# Reading a nanobody interface, mutation by mutation

The starting design is a nanobody that sits against a mostly helical face of a DUF3263 domain-containing protein from Nocardioides zeae, using all three CDR loops and part of its framework.

Target sequence: MDDVTVTLTQDEALVVWAALRRWNDSDALDGLLLDGEPTALHRLLGALRDTLAATEGVEPSQVGAARSRLAG

Starting nanobody: QVQLQESGGGLVQAGGSLRLSCAASGSSISDYVMDWDRQAPGKQRELVATIYRRGRTFYADSVKGRFTISRDNAKNTVYLQMNSLKPEDTAVYYCNADSFSASGDVSMYWGQGTQVTVSS

This is the structural model for those sequences.
Amino acid sequence: MDDVTVTLTQDEALVVWAALRRWNDSDALDGLLLDGEPTALHRLLGALRDTLAATEGVEPSQVGAARSRLAG
Amino acid sequence: QVQLQESGGGLVQAGGSLRLSCAASGSSISDYVMDWDRQAPGKQRELVATIYRRGRTFYADSVKGRFTISRDNAKNTVYLQMNSLKPEDTAVYYCNADSFSASGDVSMYWGQGTQVTVSS
Repeated sequence: MDDVTVTLTQDEALVVWAALRRWNDSDALDGLLLDGEPTALHRLLGALRDTLAATEGVEPSQVGAARSRLAG
Repeated sequence: QVQLQESGGGLVQAGGSLRLSCAASGSSISDYVMDWDRQAPGKQRELVATIYRRGRTFYADSVKGRFTISRDNAKNTVYLQMNSLKPEDTAVYYCNADSFSASGDVSMYWGQGTQVTVSS
């Protein structure tokens, strides 16, 4: 299996990371996920975390601001 | 606001075990998703293990079956039991706590880290 590379802006990475954390911590995905999807989502969450950690920590206002910028 | 302090790191021979602790103050850990991350010299930080508020766990493939994350709410402490240690596990290990607001914002808190060195 070959790796796939995608490019995200920092805003996109922050928002997707925050959404994945929120969804995985709640019942929001109960009954929606097929076999393999939880594993794939957690690996994406980890990869996003690694990239974001390399650019310093995440603050609450950073996520909210990123969401506002994308919602345009 | 939560403050996190890691402990339990040290030097251990390959095949050995260590138990890391992440003691929290200022808030109950039961309100947070808790992670252990690690960073080896010259490498990016990687997510090692997660324990969600409902108790579900996740492990990186490189540690699955060897490491166990757990929490003790009475001691307000999260643990990482590390068995069958390999030199590749050498890193600074960090504890992280995330909470979520109703608006979907995330608050993230990190500890200072504890060094684990595995010699052959």

Numbering runs sequentially along each chain, with no antibody scheme. The nanobody's CDR2 meets target Asp25 and Asp27, its Asp35 pairs with target Arg21 and Arg49, and its CDR3 reaches across target Trp17 to Arg67. All structures here are models and all outcomes are predictions drawn from them, with nothing measured.

Each step mutates the best design so far, and its mutations are kept only if they improve on it. Mutated residues always belong to the nanobody.

## The loops around target Arg21 and Asp25

Step 1 changes Arg53 to Tyr, Phe100 to Leu and Val106 to Asn. Arg53 forms a salt bridge with target Asp25, Phe100 lies against target Arg21, Arg22 and Asp25, and Val106 covers target Trp17 and Ala18. Does this help engage the target?

Prediction: No, it is highly detrimental. The variant has no reliable pose, perhaps because a charge pair and nonpolar packing are disturbed together.

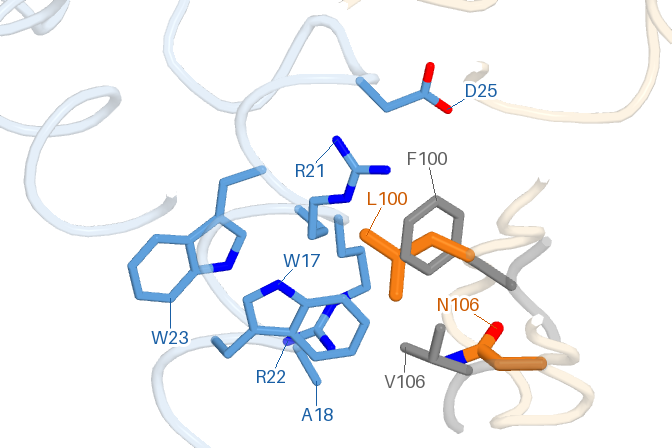
Val106 to Asn and Phe100 to Leu, overlaid on the earlier pose, with old side chains gray, new ones orange and target residues, including Trp17 and Arg21, blue. Only one of the repeated predictions is pictured each time, with dashes for its possible hydrogen bonds; the description keeps to bonds found in a majority of the models.

Step 2 changes Thr50 to His and Tyr52 to Glu. Thr50 grazes target Arg21, while Tyr52 rests on target Asn24 and Asp25. What is the expected effect on binding?

Prediction: A reduction. The placement becomes uncertain. Glutamate would put a negative charge beside target Asp25, a plausible source of repulsion.

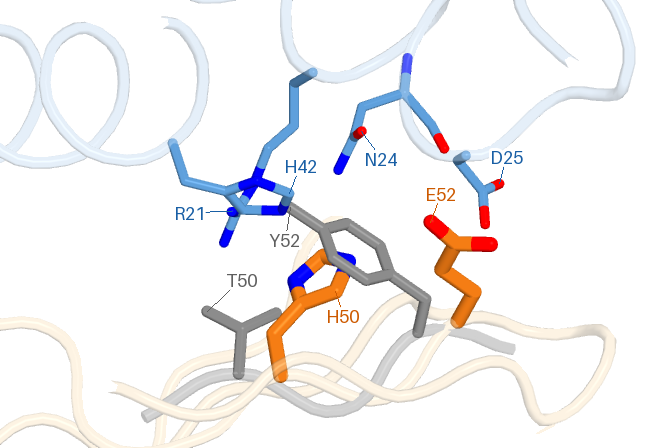
Tyr52 to Glu and Thr50 to His near target Arg21, Asn24 and Asp25.

Step 3 changes Val33 to Leu, Asp98 to Arg and Phe100 to Met. All three original residues touch target Arg21, Asp98 through a salt bridge. Is modelled binding stronger or weaker?

Prediction: Much weaker. No convincing complex emerges. The charge reversal at 98 is a suspect, since it would set arginine against arginine.

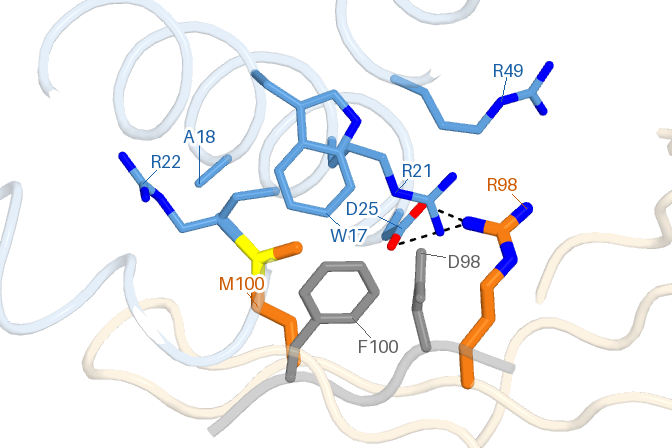
Phe100 to Met and Asp98 to Arg near target Trp17 and Arg21.

Step 4 changes Ser99 to Val and Met108 to Val. Ser99 has no lasting contact, whereas Met108 leans on target Trp17, Arg49 and Val58. Is the pair beneficial?

Prediction: No, it is inconsequential. Val99 stays unengaged and Val108 meets target Pro60 instead, suggesting that methionine's packing is replaceable.

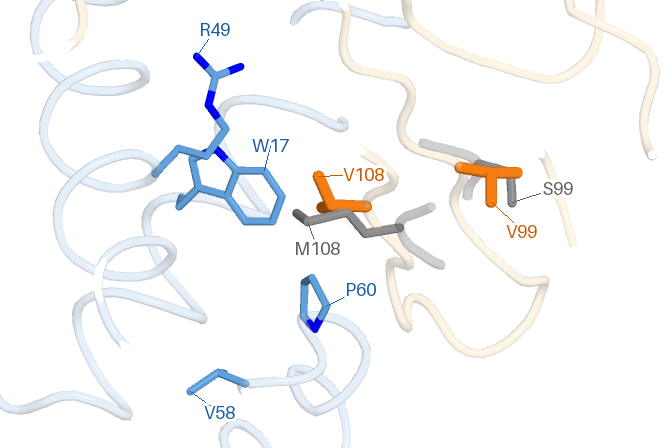
Met108 to Val and Ser99 to Val with target Trp17, Arg49 and Pro60.

Step 5 changes Val33 to Ile, Thr57 to Ile and Ser107 to Asp. Val33 sits against target Arg21 and Asp25, Thr57 has no regular partner, and Ser107 brushes target Pro60. What happens to predicted binding?

Prediction: No meaningful shift. Ile33 keeps valine's partners and the other two make no steady contact, which may explain the tolerance.

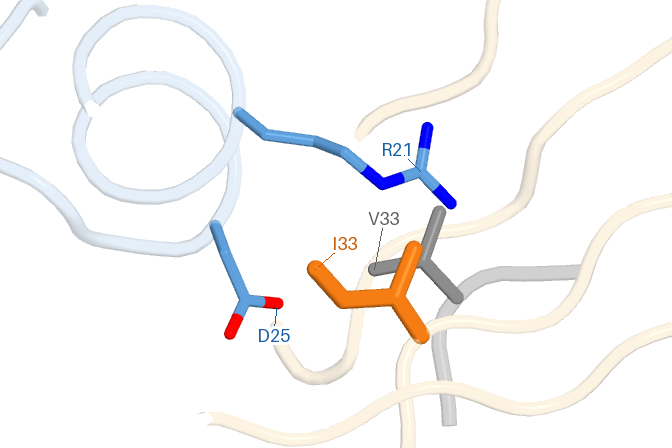
Val33 to Ile beside target Arg21 and Asp25.

## CDR3 and the target's arginines

Step 6 changes Arg53 to Tyr, Asp98 to Leu and Asp105 to Asn. The originals form salt bridges with target Asp25, Arg21 and Arg67, respectively. Should we expect stronger or weaker binding?

Prediction: Much weaker. The model finds no dependable arrangement, probably because three complementary charges disappear at once.

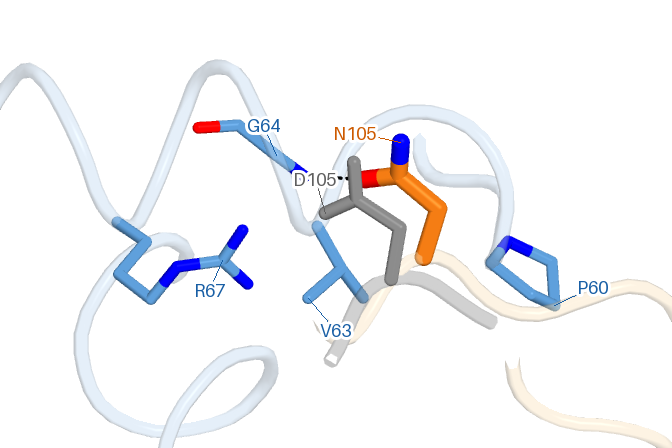
Asp105 to Asn near target Gly64 and Arg67.

Step 7 changes Arg53 to Tyr, Asp105 to Met and Val106 to Ile. These positions meet target Asp25, Arg67 and the Trp17 patch, respectively. Does the design benefit?

Prediction: No, it suffers. Its pose is unresolved. Isoleucine is a conservative replacement, so the two lost charges seem the likelier cause.

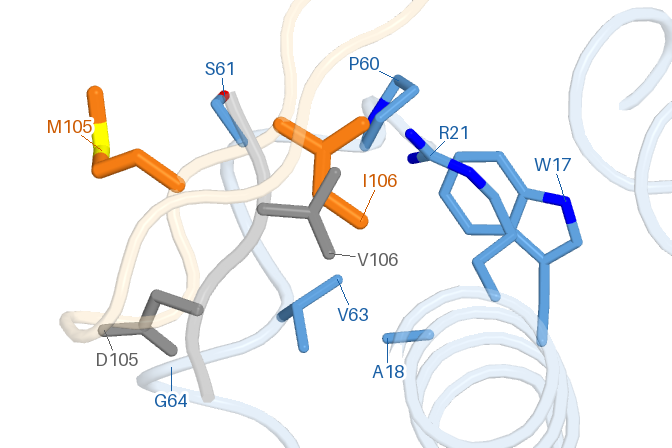
Val106 to Ile and Asp105 to Met near target Trp17, Pro60 and Gly64.

Step 8 changes Asp98 to Glu and Phe100 to Tyr. Asp98 touches target Trp17 and Arg21, and Phe100 spans target Arg21, Arg22 and Asp25. What is the computed binding outcome?

Prediction: No real change. Glu98 pairs with both target Arg21 and Arg49, while Tyr100 stays against Arg21. Keeping an acid and an aromatic ring appears sufficient.

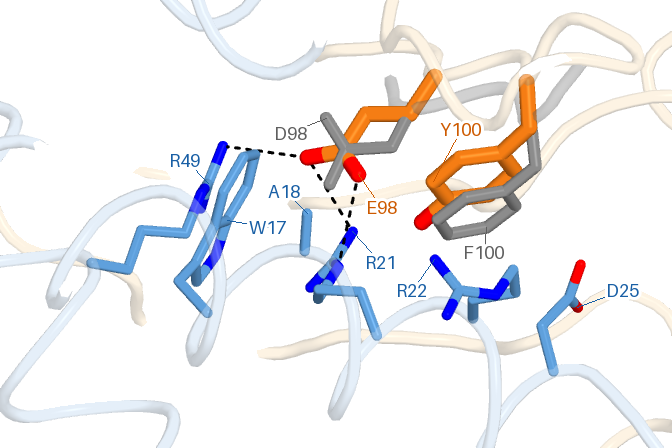
Phe100 to Tyr and Asp98 to Glu with target Arg21 and Arg49.

## From target His42 across to Trp17

Step 9 changes Phe58 to Lys, Asp98 to Tyr and Ser103 to Gly. Phe58 rests on target His42, Asp98 pairs with target Arg21, and Ser103 makes a backbone hydrogen bond to target Arg67. Is predicted binding stronger or weaker?

Prediction: Far weaker. There is no trustworthy pose to inspect, but removing the acid at 98 again looks costly.

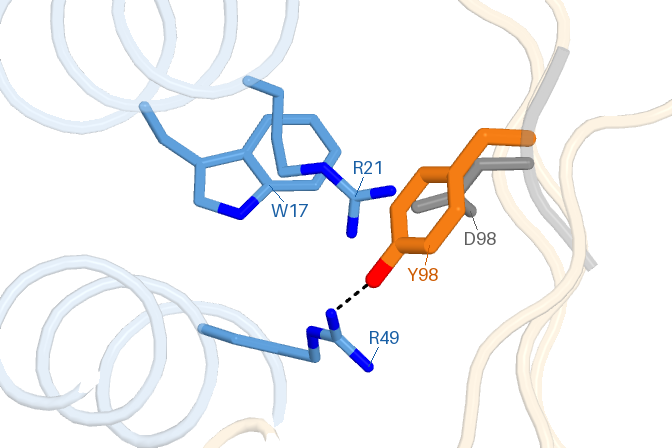
Asp98 to Tyr among target Trp17, Arg21 and Arg49.

Step 10 changes Arg53 to Tyr, Arg54 to His and Phe58 to Arg. The original arginines pair with target Asp25 and Asp27, and Phe58 touches target His42. Is this useful for engaging the target?

Prediction: No, it is very harmful. The nanobody has no clear placement, plausibly because CDR2 gives up both salt bridges to this acidic patch.

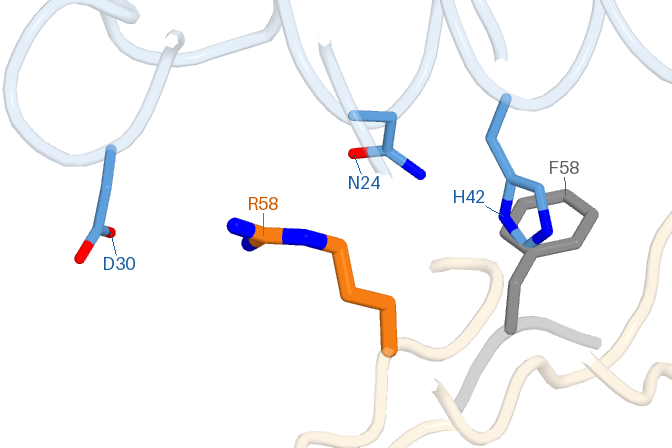
Phe58 to Arg near target Asn24, Asp30 and His42.

Step 11 changes Phe58 to Leu and Asp98 to Lys, replacing the ring against target His42 and an acid paired with target Arg21. How does modelled binding respond?

Prediction: A large reduction. No pose is convincing. As in step 3, a positive charge at 98 probably repels the target's arginines.

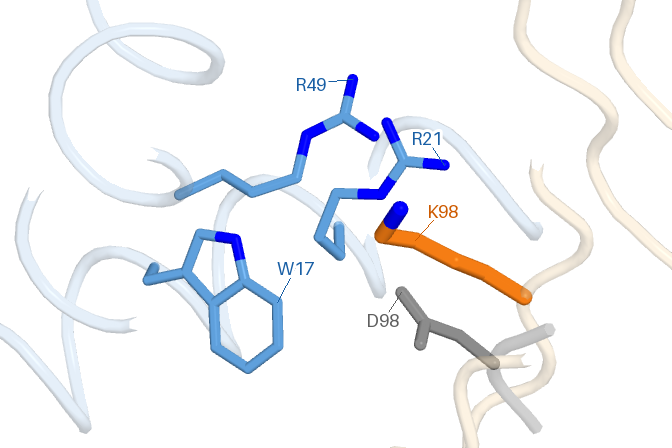
Asp98 to Lys among target Trp17, Arg21 and Arg49.

Step 12 changes Thr50 to Pro and Arg56 to Gln. Thr50 only skims target Arg21, and Arg56 has no consistent contact. Is binding expected to be stronger or weaker?

Prediction: Neither; about equal. Pro50 settles against target His42, Gln56 grazes target Asn24, and the nanobody's Arg54 switches its salt bridge from target Asp27 to Asp30. Gains and losses seem to cancel.

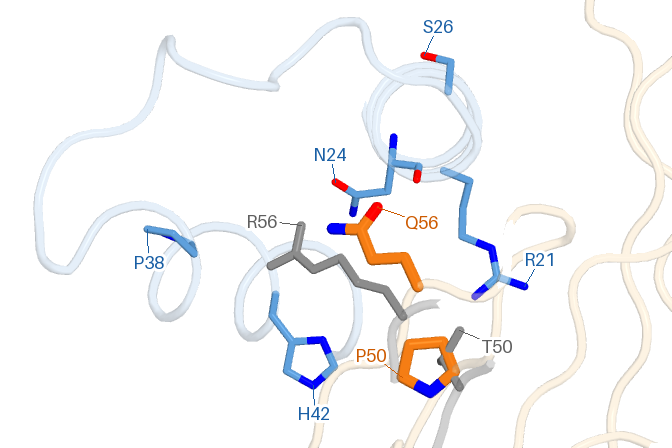
Arg56 to Gln and Thr50 to Pro near target Asn24 and His42.

Step 13 changes Thr50 to Tyr and Met108 to Arg. Thr50 lies at the edge of target Arg21, and Met108 contacts target Trp17, Arg49 and Val58. Do these mutations help?

Prediction: No, they are detrimental. The pose is uncertain. Arg108 may repel target Arg49, or tyrosine may crowd position 50.

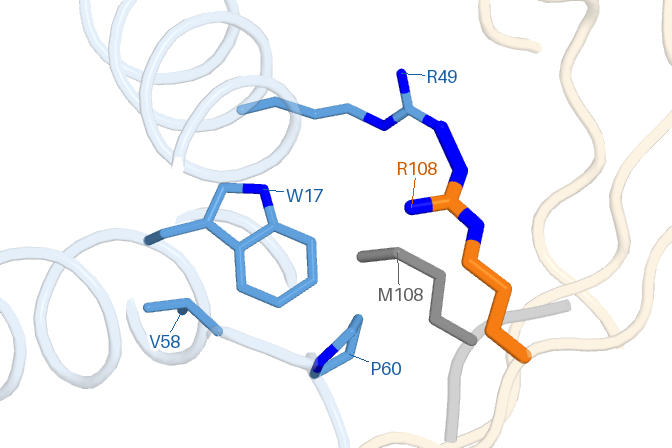
Met108 to Arg near target Trp17, Arg49 and Val58.

Step 14 changes Val33 to Gln, Arg53 to Asn and Met108 to Ala. Val33 and Arg53 both meet target Asp25, while Met108 reaches target Trp17 and Arg49. What is the expected binding outcome?

Prediction: A reduction. Without a reliable complex the cause is unclear, though lost charge at 53 and reduced nonpolar surface could both contribute.

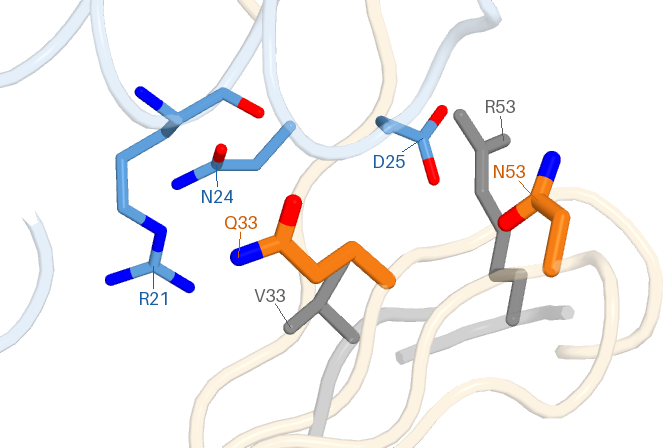
Val33 to Gln and Arg53 to Asn near target Arg21 and Asp25.

Step 15 changes Phe58 to Thr, Tyr59 to Trp and Val106 to Asn. Phe58 leans on target His42, Tyr59 has no steady partner, and Val106 covers target Trp17 and Ala18. Is computed binding stronger or weaker?

Prediction: Much stronger, and all three mutations carry forward. Thr58 touches target His42 and hydrogen bonds to it, while nanobody Trp59 and Leu47 add backbone hydrogen bonds to the same histidine. Asn106 moves against target Pro60.

Threonine offers a hydroxyl that phenylalanine lacks, so better polar pairing around target His42 is a plausible explanation. No mutation is isolated, however, and Asn106 also appears in the unfavorable step 1.

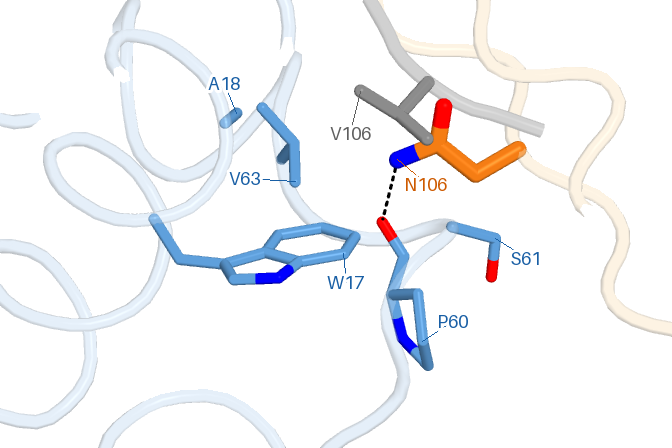
Val106 to Asn with target Trp17, Ala18 and Pro60.

## The central arginines and their flanks

Step 16 changes Val33 to Ile and Met108 to Glu. In the best design so far, Val33 touches target Arg21 and Asp25, and Met108 touches target Trp17 and Arg49. What happens to predicted binding?

Prediction: A large improvement, and both mutations are kept. Ile33 retains the same partners, Glu108 only brushes target Arg49, and nanobody Gly104 gains a backbone-to-backbone hydrogen bond with target Ser61.

Glutamate may suit the positive surroundings, but it forms no salt bridge, and the contacts do not fully explain the gain.

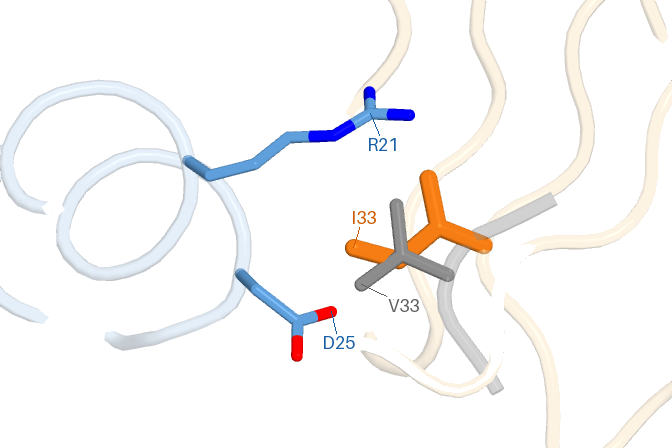
Val33 to Ile against target Arg21 and Asp25.

Step 17 changes Phe100 to Tyr and Ser103 to Gly. Phe100 now nestles against target Trp17, Ala18, Arg21 and Arg22, while Ser103 skims target Pro60, Ser61 and Val63. Is this beneficial?

Prediction: No, it is detrimental. Tyr100 keeps those partners and adds a hydrogen bond to the backbone of target Ala18, while Gly103 loses touch. The contacts offer little explanation, though glycine may loosen the loop.

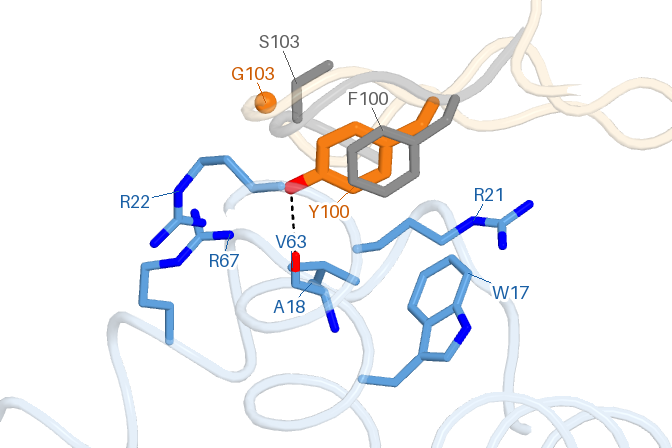
Phe100 to Tyr and Ser103 to Gly with target Ala18, Arg21 and Val63.

Step 18 changes Ile33 to Thr, Trp59 to Tyr and Asn106 to Val. Ile33 rests on target Arg21 and Asp25. Trp59 now only grazes target Thr39 and His42, as Asn106 does target Trp17 and Pro60. Is modelled binding stronger or weaker?

Prediction: Much weaker. Thr33 hydrogen bonds to target Asp25, Tyr59 keeps the light contacts, and Val106 presses on target Trp17 and Pro60. Lost packing at 33 may matter, as may a lost salt bridge between nanobody Arg45 and target Asp50.

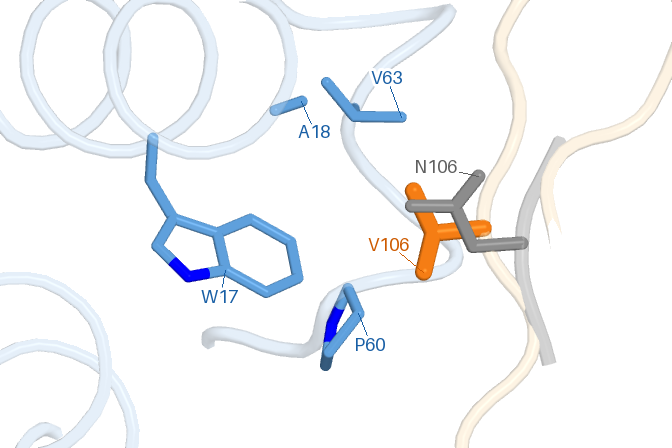
Asn106 to Val near target Trp17 and Pro60, with the old nanobody laid onto the new pose.

Step 19 changes Thr50 to Asp, Thr58 to Ser and Ala102 to Ile. Thr50 brushes target Arg21 and His42, Thr58 hydrogen bonds to that histidine, and Ala102 makes a backbone hydrogen bond to target Arg67. What is the expected effect on binding?

Prediction: A large reduction. No dependable pose remains. A partly buried charge at 50, a missing methyl at 58 or extra bulk at 102 could be responsible.

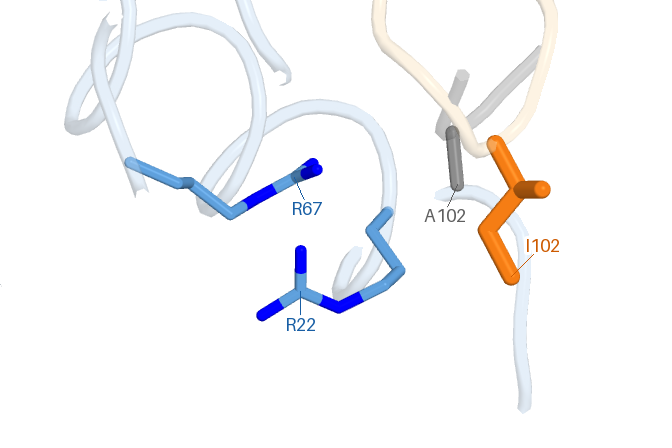
Ala102 to Ile near target Arg22 and Arg67.

## The whole interface

The best design overall comes from step 16 and is predicted to bind far better than the start. It carries Val33 to Ile, Phe58 to Thr, Tyr59 to Trp, Val106 to Asn and Met108 to Glu.

Final nanobody: QVQLQESGGGLVQAGGSLRLSCAASGSSISDYIMDWDRQAPGKQRELVATIYRRGRTTWADSVKGRFTISRDNAKNTVYLQMNSLKPEDTAVYYCNADSFSASGDNSEYWGQGTQVTVSS

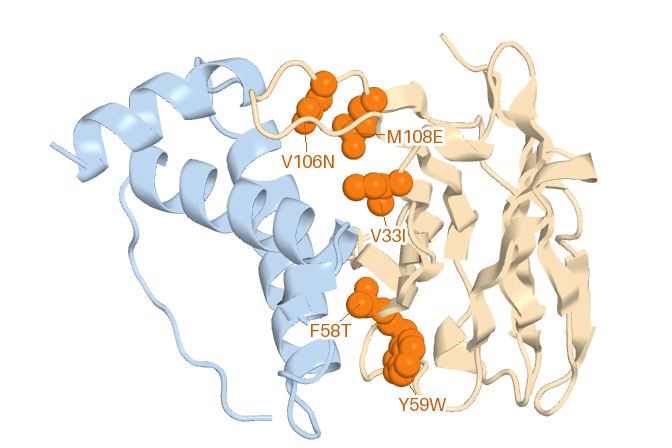
The final complex, with the target pale blue, the nanobody pale orange and side chains that differ from the start as orange spheres.

The predictions favor a binder that matches this target's charges: acids at 35, 37 and 98 facing target Arg21 and Arg49, and arginines at 53 and 54 facing target Asp25 and Asp27. They also favor nonpolar packing from Ile33 and Phe100, and a small hydrogen-bonding side chain, Thr58, at target His42. Trp59, Asn106 and Glu108 belong to the favored combinations but touch the target only lightly, so their individual value is uncertain.

Because mutations always come in groups, the warnings rest on patterns. The predictions argue against bulky residues at 50 and a positive charge at 108, and most consistently against replacing Arg53 or removing the acid at 98.